Nanobody variants against an antibiotic biosynthesis monooxygenase family protein

The target is an antibiotic biosynthesis monooxygenase family protein from Gammaproteobacteria. The modelled binding site spans several helices, the neighbouring strands and a few loop residues, and it mixes aromatic, aliphatic and charged side chains.

Target sequence: MFVAVYEFEVKPGFESDFQKYWLEFTKGIYRQCGSLGSRLHQVSEHFYVGYAQWPDRMTWNEAKNIELGEEYQSAGDAMRACLVRSNTRFEMEVVSDYLQQEEALLEDLSG

The binder is a 120-residue nanobody (VHH) with this starting sequence: EVQLVESGGGLVQPGGSLTLSCAASGFTFSISNMAWYRQAPGKKRELVAGILRNGGTMYDDSVKGRFTISRDNAKNSVYLQMNSLRAEDTAVYYCARQEEIGLYEINYVWGQGTLVTVSS

Computed backbone of the complex, before any changes:
């Protein structure tokens, strides 16, 4: 299992919009690109970290070549417009896993 | 090679107007997200206005109602109409192209900038 960790610096005043568009875009990545799910973390007022799980590095690398549905592409555009910068901080292979695993995200996306 | 060339900067009195232009080349303009940024002396470069490939716009609160961003895909150009200019608008204005490096990763390609001075 592959993990990407992203850093986000958000433009002042755009934090709520960033969180909203990040979620809509990320649903598209999960539904259409083979992601295993993601979590967004607030580090400080303007700084966020994203943790994303993937089956493997190849699936993650190929996801940028997948044409998303229009609603998800538009959410991605709006999300990126909220950013001062972003980068991939870490590209990691899971070597031990002791996380709680209860349910699939599709059943949990109703909220 | 990606190139962004700004023009239209100059000296203007408070309350005046300017139109900035950015001529783009070296990439597919019609599918690119574009923006205007500005940098005043001693300050960080900050967003002024953005325009997405779908035509959606966004503005910094300090310029809403005074500035209008637009694009002309036939001319590979982005514009910033600046009205009701104030001394606080004095800055170097940069045309920017947002690049998608990955799913969540961005980069900006910058023009050389054009100076706008608002002074009595």
């Amino acid at each position: 299992m592959f993990v990407a960790v992203y850093e986000f610096e958000v433009k002042p005043g755009f934090e709520s919009d960033f969180q909203k568009y990040w979620l809509e875009f990320t649903k598209g990545i999960y539904r259409q690109c083979g992601s295993l799910g993601s979590r967004l973390h607030q580090v400080s007022e303007h700084f966020y970290v994203g943790y994303a799980q993937w089956p493997d590095r190849m699936t993650w690398n190929e996801a940028k070549n997948i044409e998303l549905g229009e609603e998800y592409q538009s959410a991605g555009d709006a999300m990126r417009a909220c950013l001062v910068r972003s980068n991939t901080r870490f590209e990691m292979e899971v070597v031990s896993d002791y996380l709680q695993q209860e349910e699939a995200l599709l059943e949990d996306l109703s909220g | 090679e990606v190139q962004l060339v700004e023009s239209g900067g100059g000296l203007v009195q408070p309350g005046g107007s300017l139109t900035l232009s950015c001529a783009a080349s070296g990439f597919t303009f019609s599918i690119s997200n574009m923006a205007w940024y500005r940098q005043a002396p001693g300050k960080k470069r900050e967003l002024v206005a953005g325009i997405l490939r779908n035509g959606g716009t966004m503005y910094d609160d300090s310029v809403k109602g005074r500035f209008t961003i637009s694009r002309d895909n036939a001319k590979n150009s982005v514009y910033l109409q600046m009205n009701s200019l104030r001394a606080e608008d004095t800055a170097v204005y940069y045309c920017a192209r947002q690049e998608e490096i990955g799913l969540y990763e961005i980069n900006y390609v910058w023009g050389q900038g054009t100076l706008v001075t608002v002074s009595s």

All structures and binding effects described here are computed, and none is measured at the bench. Numbering runs sequentially along each chain and follows no antibody scheme. Each variant is built on the current lead, initially the starting design, and compared with it.

1. N33D changes the binder's Asn33 in CDR1, which hydrogen bonds to target Asp77. The edit is expected to reduce affinity and is set aside. Asp33 puts a negative charge beside that same aspartate, so repulsion probably replaces a favorable polar contact.

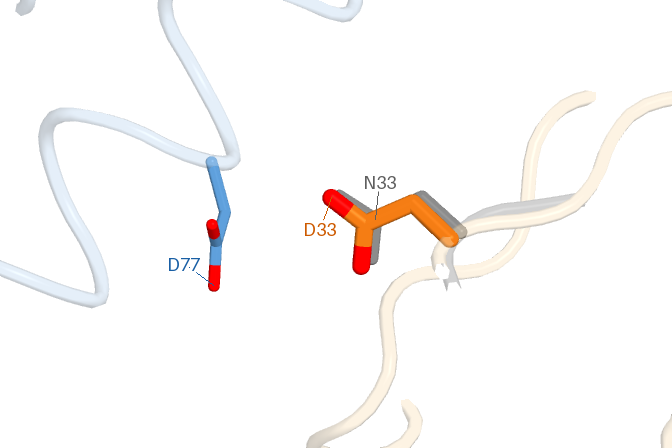
N33D beside target Asp77, with the old side chain in gray, the new one in orange and the target in blue. These views use one predicted model apiece and draw its polar contacts as dashes; the text counts only contacts that most of the models share.

2. I106A shortens a CDR3 residue that rests against target Arg80 and Arg85 and bonds through its backbone to target Ser86. Predicted affinity is about the same, and the current lead keeps Ile106. Alanine retains the backbone bond and the Arg80 contact while trading Arg85 for target Leu83, and binder Asn33 gains packing against target Asp77. The main chain may matter more here than side-chain bulk.

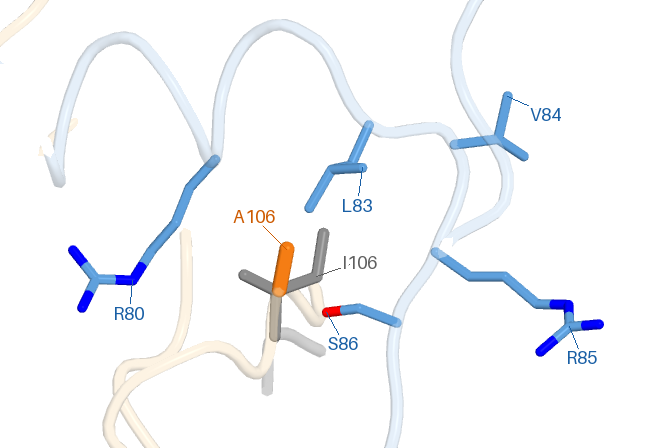
I106A with target Arg80, Leu83, Arg85 and Ser86.

3. L103Y replaces a CDR3 leucine that lies among target Ile29, Trp54, Ala63 and Lys64, its backbone bonded to target Arg80. The edit is expected to leave affinity essentially unchanged and is not kept. Tyrosine loses Trp54 but reaches target Phe25 and Leu68 and hydrogen bonds to the backbone of target Ala63 and Ile66. Binder Tyr104 also picks up target Ile29. There seems to be room for a ring, although the extra contacts bring no net benefit.

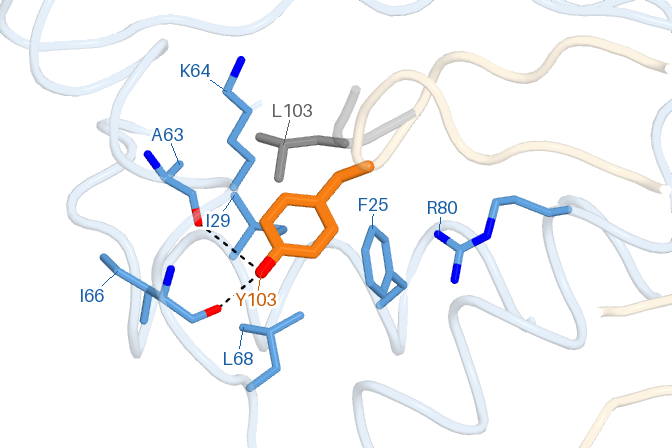
L103Y among target Phe25, Ile29, Ala63, Lys64, Ile66 and Leu68.

4. R53N removes the CDR2 arginine that forms a salt bridge with target Asp77. Reduced affinity is expected, so Arg53 stays. Asparagine only grazes the aspartate, and binder Asn33 loses its hydrogen bond to it as well. A short, neutral amide probably lacks the reach and charge that suit this acidic spot.

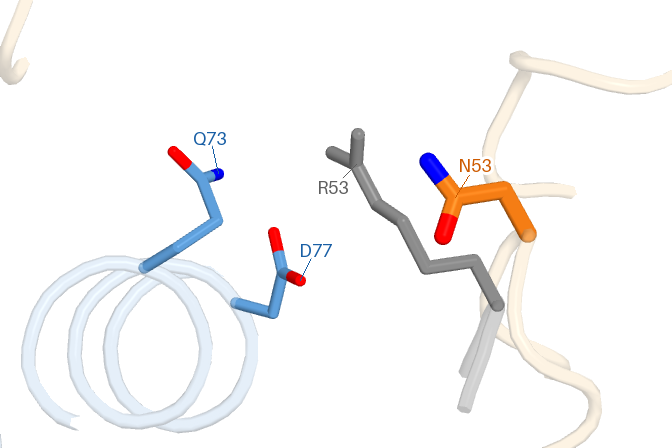
R53N near target Gln73 and Asp77.

5. Y108G strips the side chain from a CDR3 tyrosine in marginal contact with target Lys11, Leu83 and Val84. This is expected to reduce affinity greatly, and the current lead stands. The variant cannot be placed reliably on the target. Such light contacts do not explain so large an effect; the ring may support the shape of CDR3, which a flexible glycine could loosen.

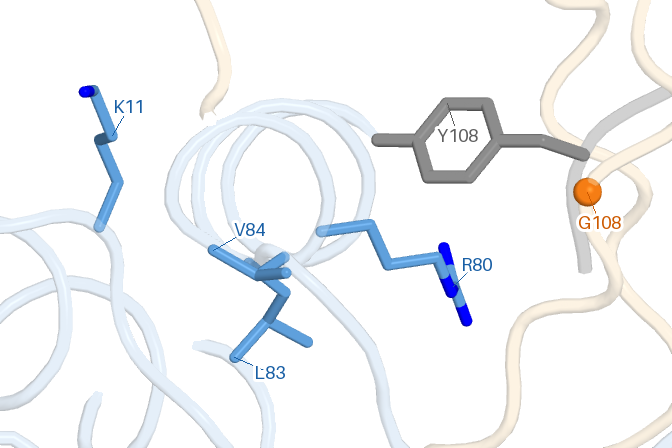
Y108G with target Lys11, Arg80, Leu83 and Val84.

6. N54H alters a CDR2 asparagine that just brushes target Ser74. No appreciable change in affinity is expected, and Asn54 remains. Histidine makes only glancing contact with target Ser74 and Asp77, which suggests a peripheral position where neither side chain contributes much.

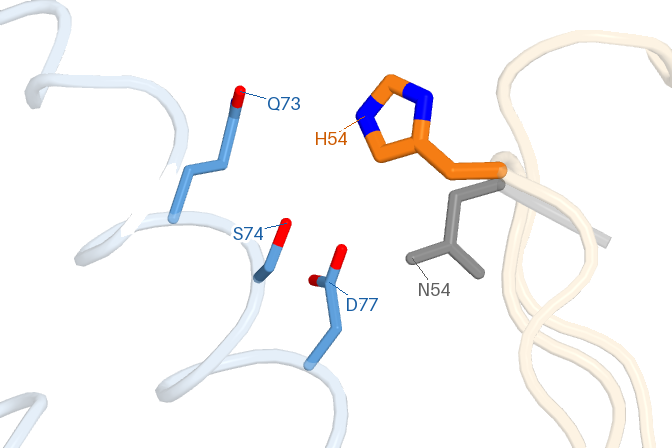
N54H near target Gln73, Ser74 and Asp77.

7. L52H exchanges the CDR2 leucine that leans on target Asp77. The variant is expected to have reduced affinity and is dropped. No dependable bound arrangement emerges, so its contacts cannot be read. One possibility is that a polar ring fits this part of the helix less well than an aliphatic side chain.

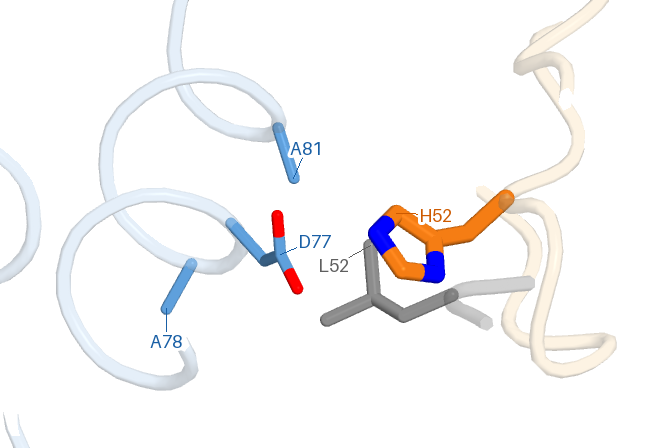
L52H with target Asp77, Ala78 and Ala81.

8. R53H + L103Q changes both the arginine paired with target Asp77 and the leucine nestled against target Ile29, Trp54, Ala63 and Lys64. A large reduction in affinity is expected, and neither edit is kept. The binder's placement becomes uncertain. Weakening a salt bridge while putting an amide into a largely nonpolar patch could account for this, but the two effects cannot be separated.

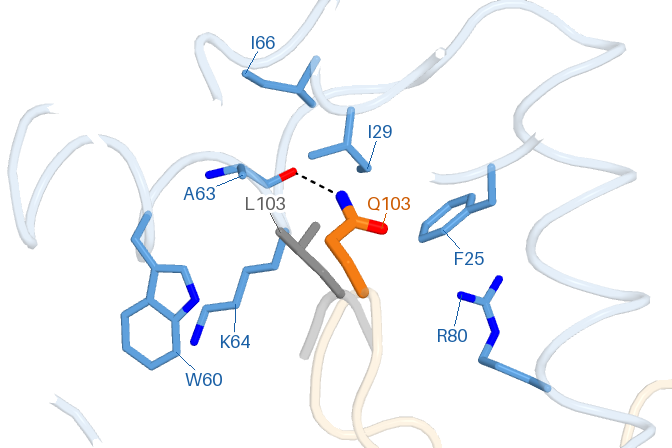
L103Q among target Phe25, Ile29, Trp60, Ala63 and Lys64.

9. I31R replaces a CDR1 isoleucine that has no consistent contact with the target. The edit is expected to enhance affinity, and this variant becomes the current lead. Arg31 makes no lasting contact either. Elsewhere, binder Leu52 gains target Ala78, while binder Asn33 loses its hydrogen bond to target Asp77. These shifts do not clearly explain the gain, though longer-range attraction to an acidic target might contribute.

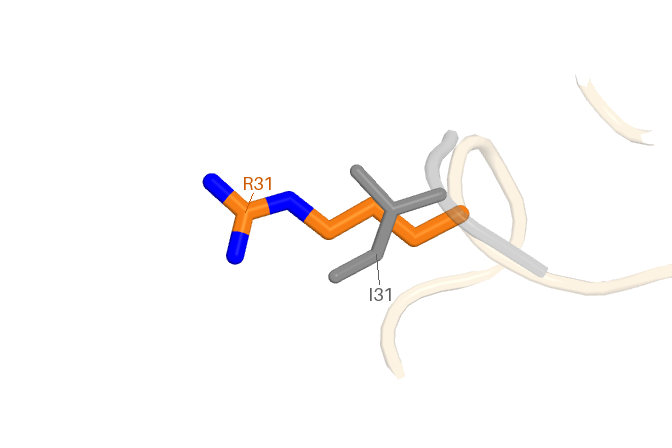
I31R, with no target residue close enough to be drawn.

10. L52Q changes the leucine that now sits against both target Asp77 and Ala78. It is expected to reduce affinity, so the current lead is unchanged. Glutamine holds Asp77 but gives up Ala78. Binder Asn33 recovers its hydrogen bond, while binder Tyr108 loses one that it makes to the backbone of target Leu83 in the current lead. As with histidine, a polar group seems a poor substitute for leucine's nonpolar surface.

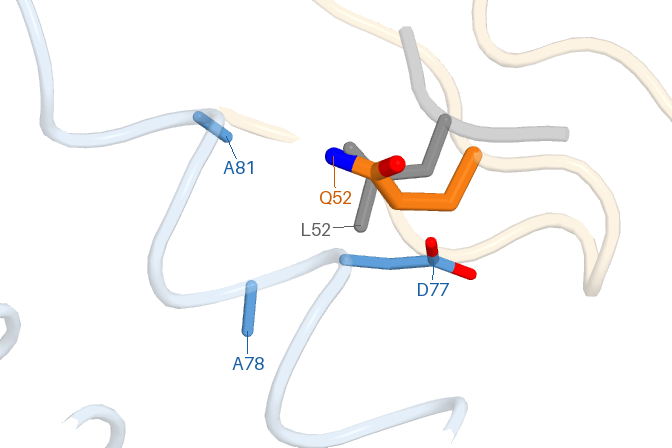
L52Q beside target Asp77, Ala78 and Ala81.

11. Q98T + Y104V edits two CDR3 residues. Gln98 lies against target Arg80 and hydrogen bonds to its backbone. Tyr104 fills a pocket of target Tyr6, Phe8, Trp22, Phe25 and Met79, with a hydrogen bond to target Thr26 and a backbone bond to target Ser86. Together the edits are expected to reduce affinity, and both are discarded. Thr98 has no stable contact, Val104 keeps only Tyr6, Phe8 and the backbone bond, and binder Leu103 loses target Ile29. An underfilled pocket is a plausible cause, though this pair does not isolate it.

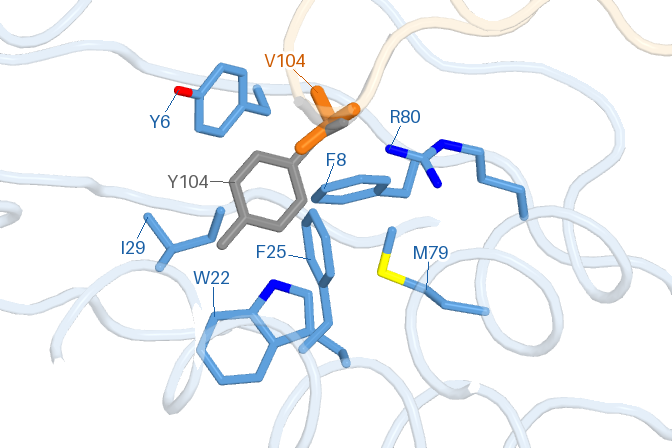
Y104V with target Tyr6, Phe8, Trp22, Phe25 and Met79.

12. L52Y puts a large aromatic residue in place of the leucine touching target Asp77 and Ala78. The prediction is reduced affinity, and Leu52 is retained. Tyrosine leaves both partners and meets target Ala81 instead. Taken with histidine and glutamine, this suggests that the position suits a compact, nonpolar side chain.

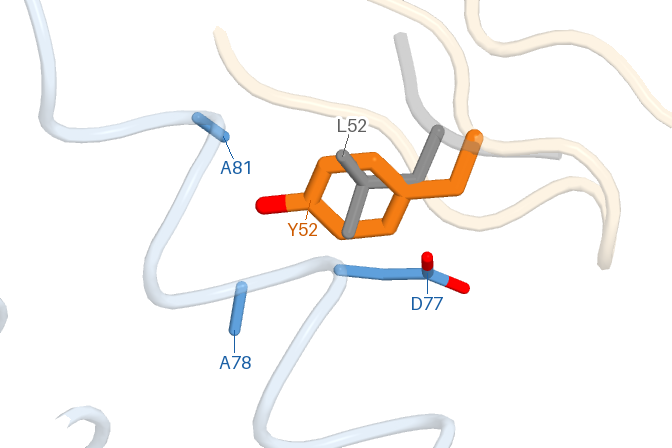
L52Y alongside target Asp77, Ala78 and Ala81.

13. Y104A, on its own, truncates the tyrosine that occupies the target's aromatic pocket and bonds to its Thr26. The edit is expected to reduce affinity and is not carried forward. Alanine keeps target Tyr6, Phe8 and the backbone bond to Ser86, but loses Trp22, Phe25, Met79 and Thr26. Binder Leu103 also slips from target Ile29 and Lys64, and binder Tyr108 loses its bond to target Leu83. The tyrosine therefore appears both to fill the pocket and to seat the surrounding loop.

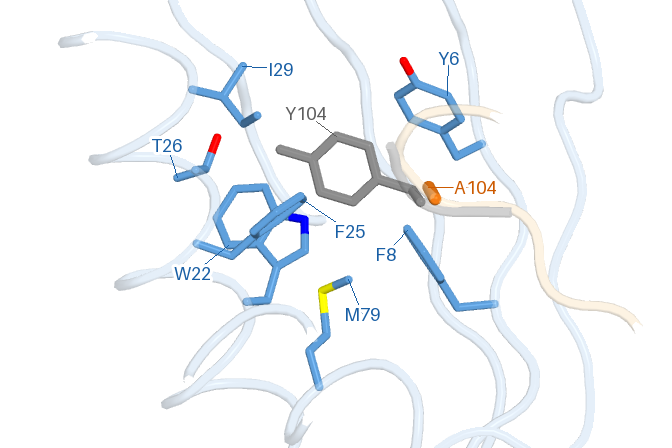
Y104A among target Tyr6, Phe8, Trp22, Phe25, Thr26 and Met79.

14. M58I + E105Q alters a CDR2 methionine touching target Phe14 and Ala81, and a CDR3 glutamate that lies along target Asn87 and Thr88 and hydrogen bonds to the latter. A reduction in affinity is expected, leaving the current lead in place. Ile58 keeps both partners, whereas Gln105 holds only Asn87. Binder Gln98 and Tyr108 lose their bonds to the target backbone, although binder Asn33 regains its bond to target Asp77. A carboxylate may be the better acceptor for Thr88, but either edit could be responsible.

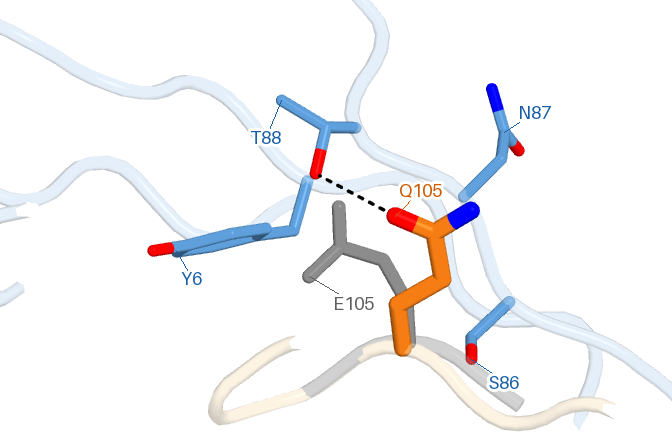
E105Q near target Tyr6, Ser86, Asn87 and Thr88.

15. Q98I replaces the glutamine that contacts target Arg80 and bonds to its backbone. Enhanced affinity is expected, and the edit joins I31R in the current lead. Isoleucine gives up those contacts and settles against target Ala81, while binder Asn33 now both touches and hydrogen bonds to target Asp77. Nonpolar packing, together with a better-seated Asn33, probably outweighs the lost hydrogen bond.

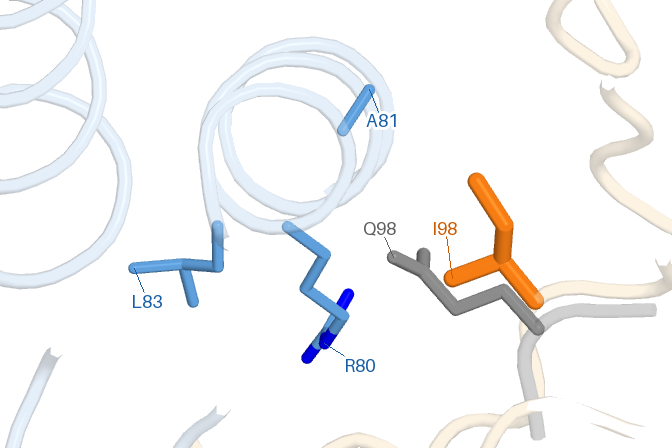
Q98I with target Arg80, Ala81 and Leu83.

16. N33Y + E100W enlarges two residues. Asn33 bonds to target Asp77, while Glu100 in CDR3 forms a salt bridge with target Arg80 but sits near the like charge of Asp77. The pair is expected to reduce affinity sharply and is rejected. Tyr33 moves to target Ala81, and binder Ile98 shifts from there to Arg80. Trp100 meets target Phe25, Gly76 and Arg80, and binder Arg53 gains target Gln73. The new packing apparently cannot repay the lost hydrogen bond and salt bridge, though each edit's share is unknown.

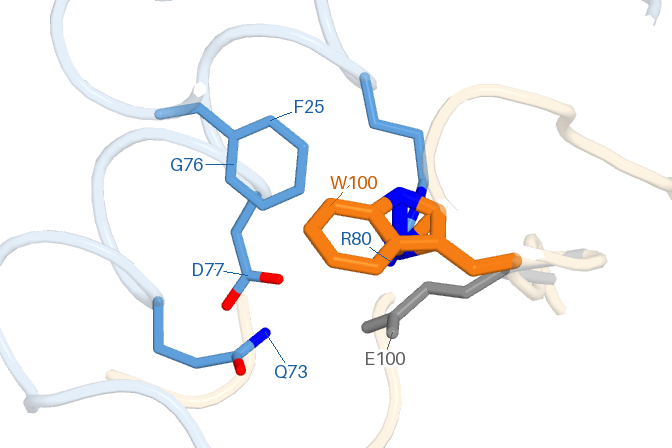
E100W with target Phe25, Gln73, Gly76, Asp77 and Arg80.

17. E100V + L103P changes the glutamate paired with target Arg80 and the leucine against target Ile29, Trp54, Ala63 and Lys64. Affinity is expected to hold roughly level, and the current lead stays. Val100 still touches Arg80, shedding both the salt bridge and the repulsion from target Asp77, which may offset each other. Pro103 keeps the backbone bond to Arg80 and swaps Trp54 for target Phe25. Binder Arg53 and Tyr104 gain target Gln73 and Ile29, respectively. Both edits may be tolerated, or one may compensate for the other.

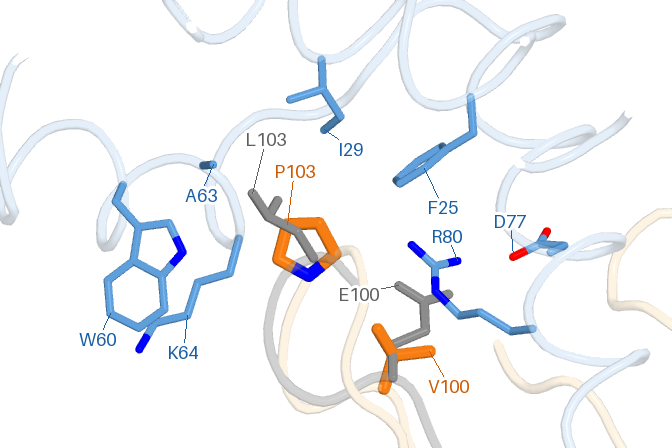
E100V + L103P with target Phe25, Ile29, Ala63, Lys64, Asp77 and Arg80.

18. I101L + Y108H edits a CDR3 isoleucine with no persistent target contact and the tyrosine bonded to the backbone of target Leu83. The combination is expected to enhance affinity and becomes the current lead. Leu101 likewise has no regular partner, and His108 only skims target Leu83 and Val84. The contacts do not explain the gain, and neither edit can be credited alone. Histidine may preserve a loop-supporting role that glycine cannot.

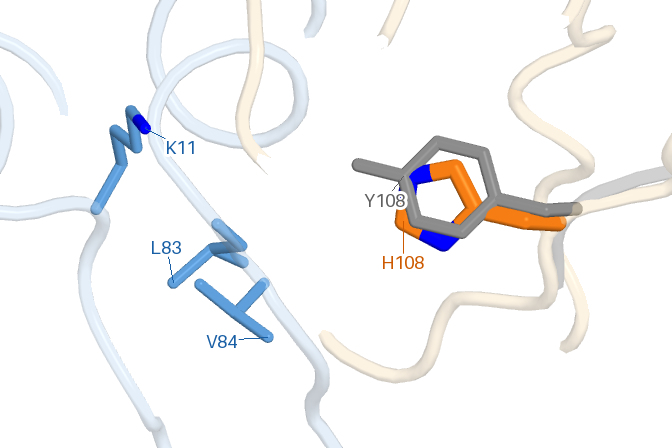
Y108H near target Lys11, Leu83 and Val84.

The best design overall carries I31R + Q98I + I101L + Y108H, which together are expected to enhance affinity greatly over the starting design. Its interface is modelled with confidence.

Final sequence: EVQLVESGGGLVQPGGSLTLSCAASGFTFSRSNMAWYRQAPGKKRELVAGILRNGGTMYDDSVKGRFTISRDNAKNSVYLQMNSLRAEDTAVYYCARIEELGLYEINHVWGQGTLVTVSS

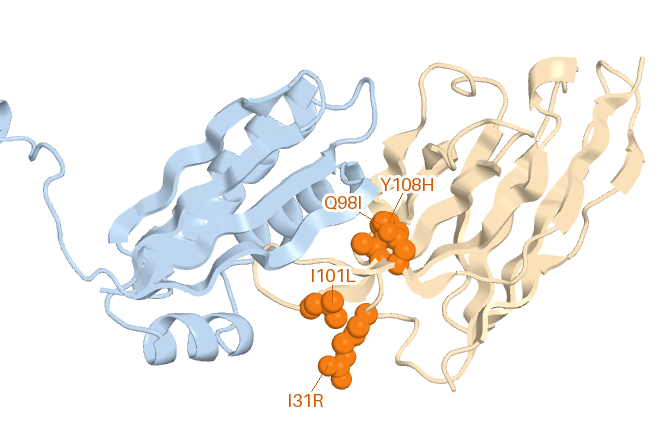
The whole final complex, with the target in pale blue, the binder in pale orange and the side chains that differ from the start as orange spheres.

The predictions favor a binder whose CDR3 fills the target's aromatic pocket with a large ring, Tyr104, and makes backbone hydrogen bonds to target Arg80 and Ser86. Nearby, they favor isoleucine over glutamine at binder position 98, against target Ala81. Binder position 103 accepts leucine or tyrosine, and 106 accepts isoleucine or alanine. Binder Met58 and Glu105 are worth keeping, although they are tested only together.

Around target Asp77, the favored binder residues are a neutral hydrogen-bond donor at 33, a compact nonpolar leucine at 52 and a positive arginine at 53. Away from the main contacts, the predictions prefer binder Arg31 and the pairing of Leu101 with His108, for reasons that remain unclear. They argue against a negative charge at 33, polar or aromatic replacements at 52, loss of the charge at 53, small side chains at 104, glycine at 108, and bulky aromatics at 33 and 100 together.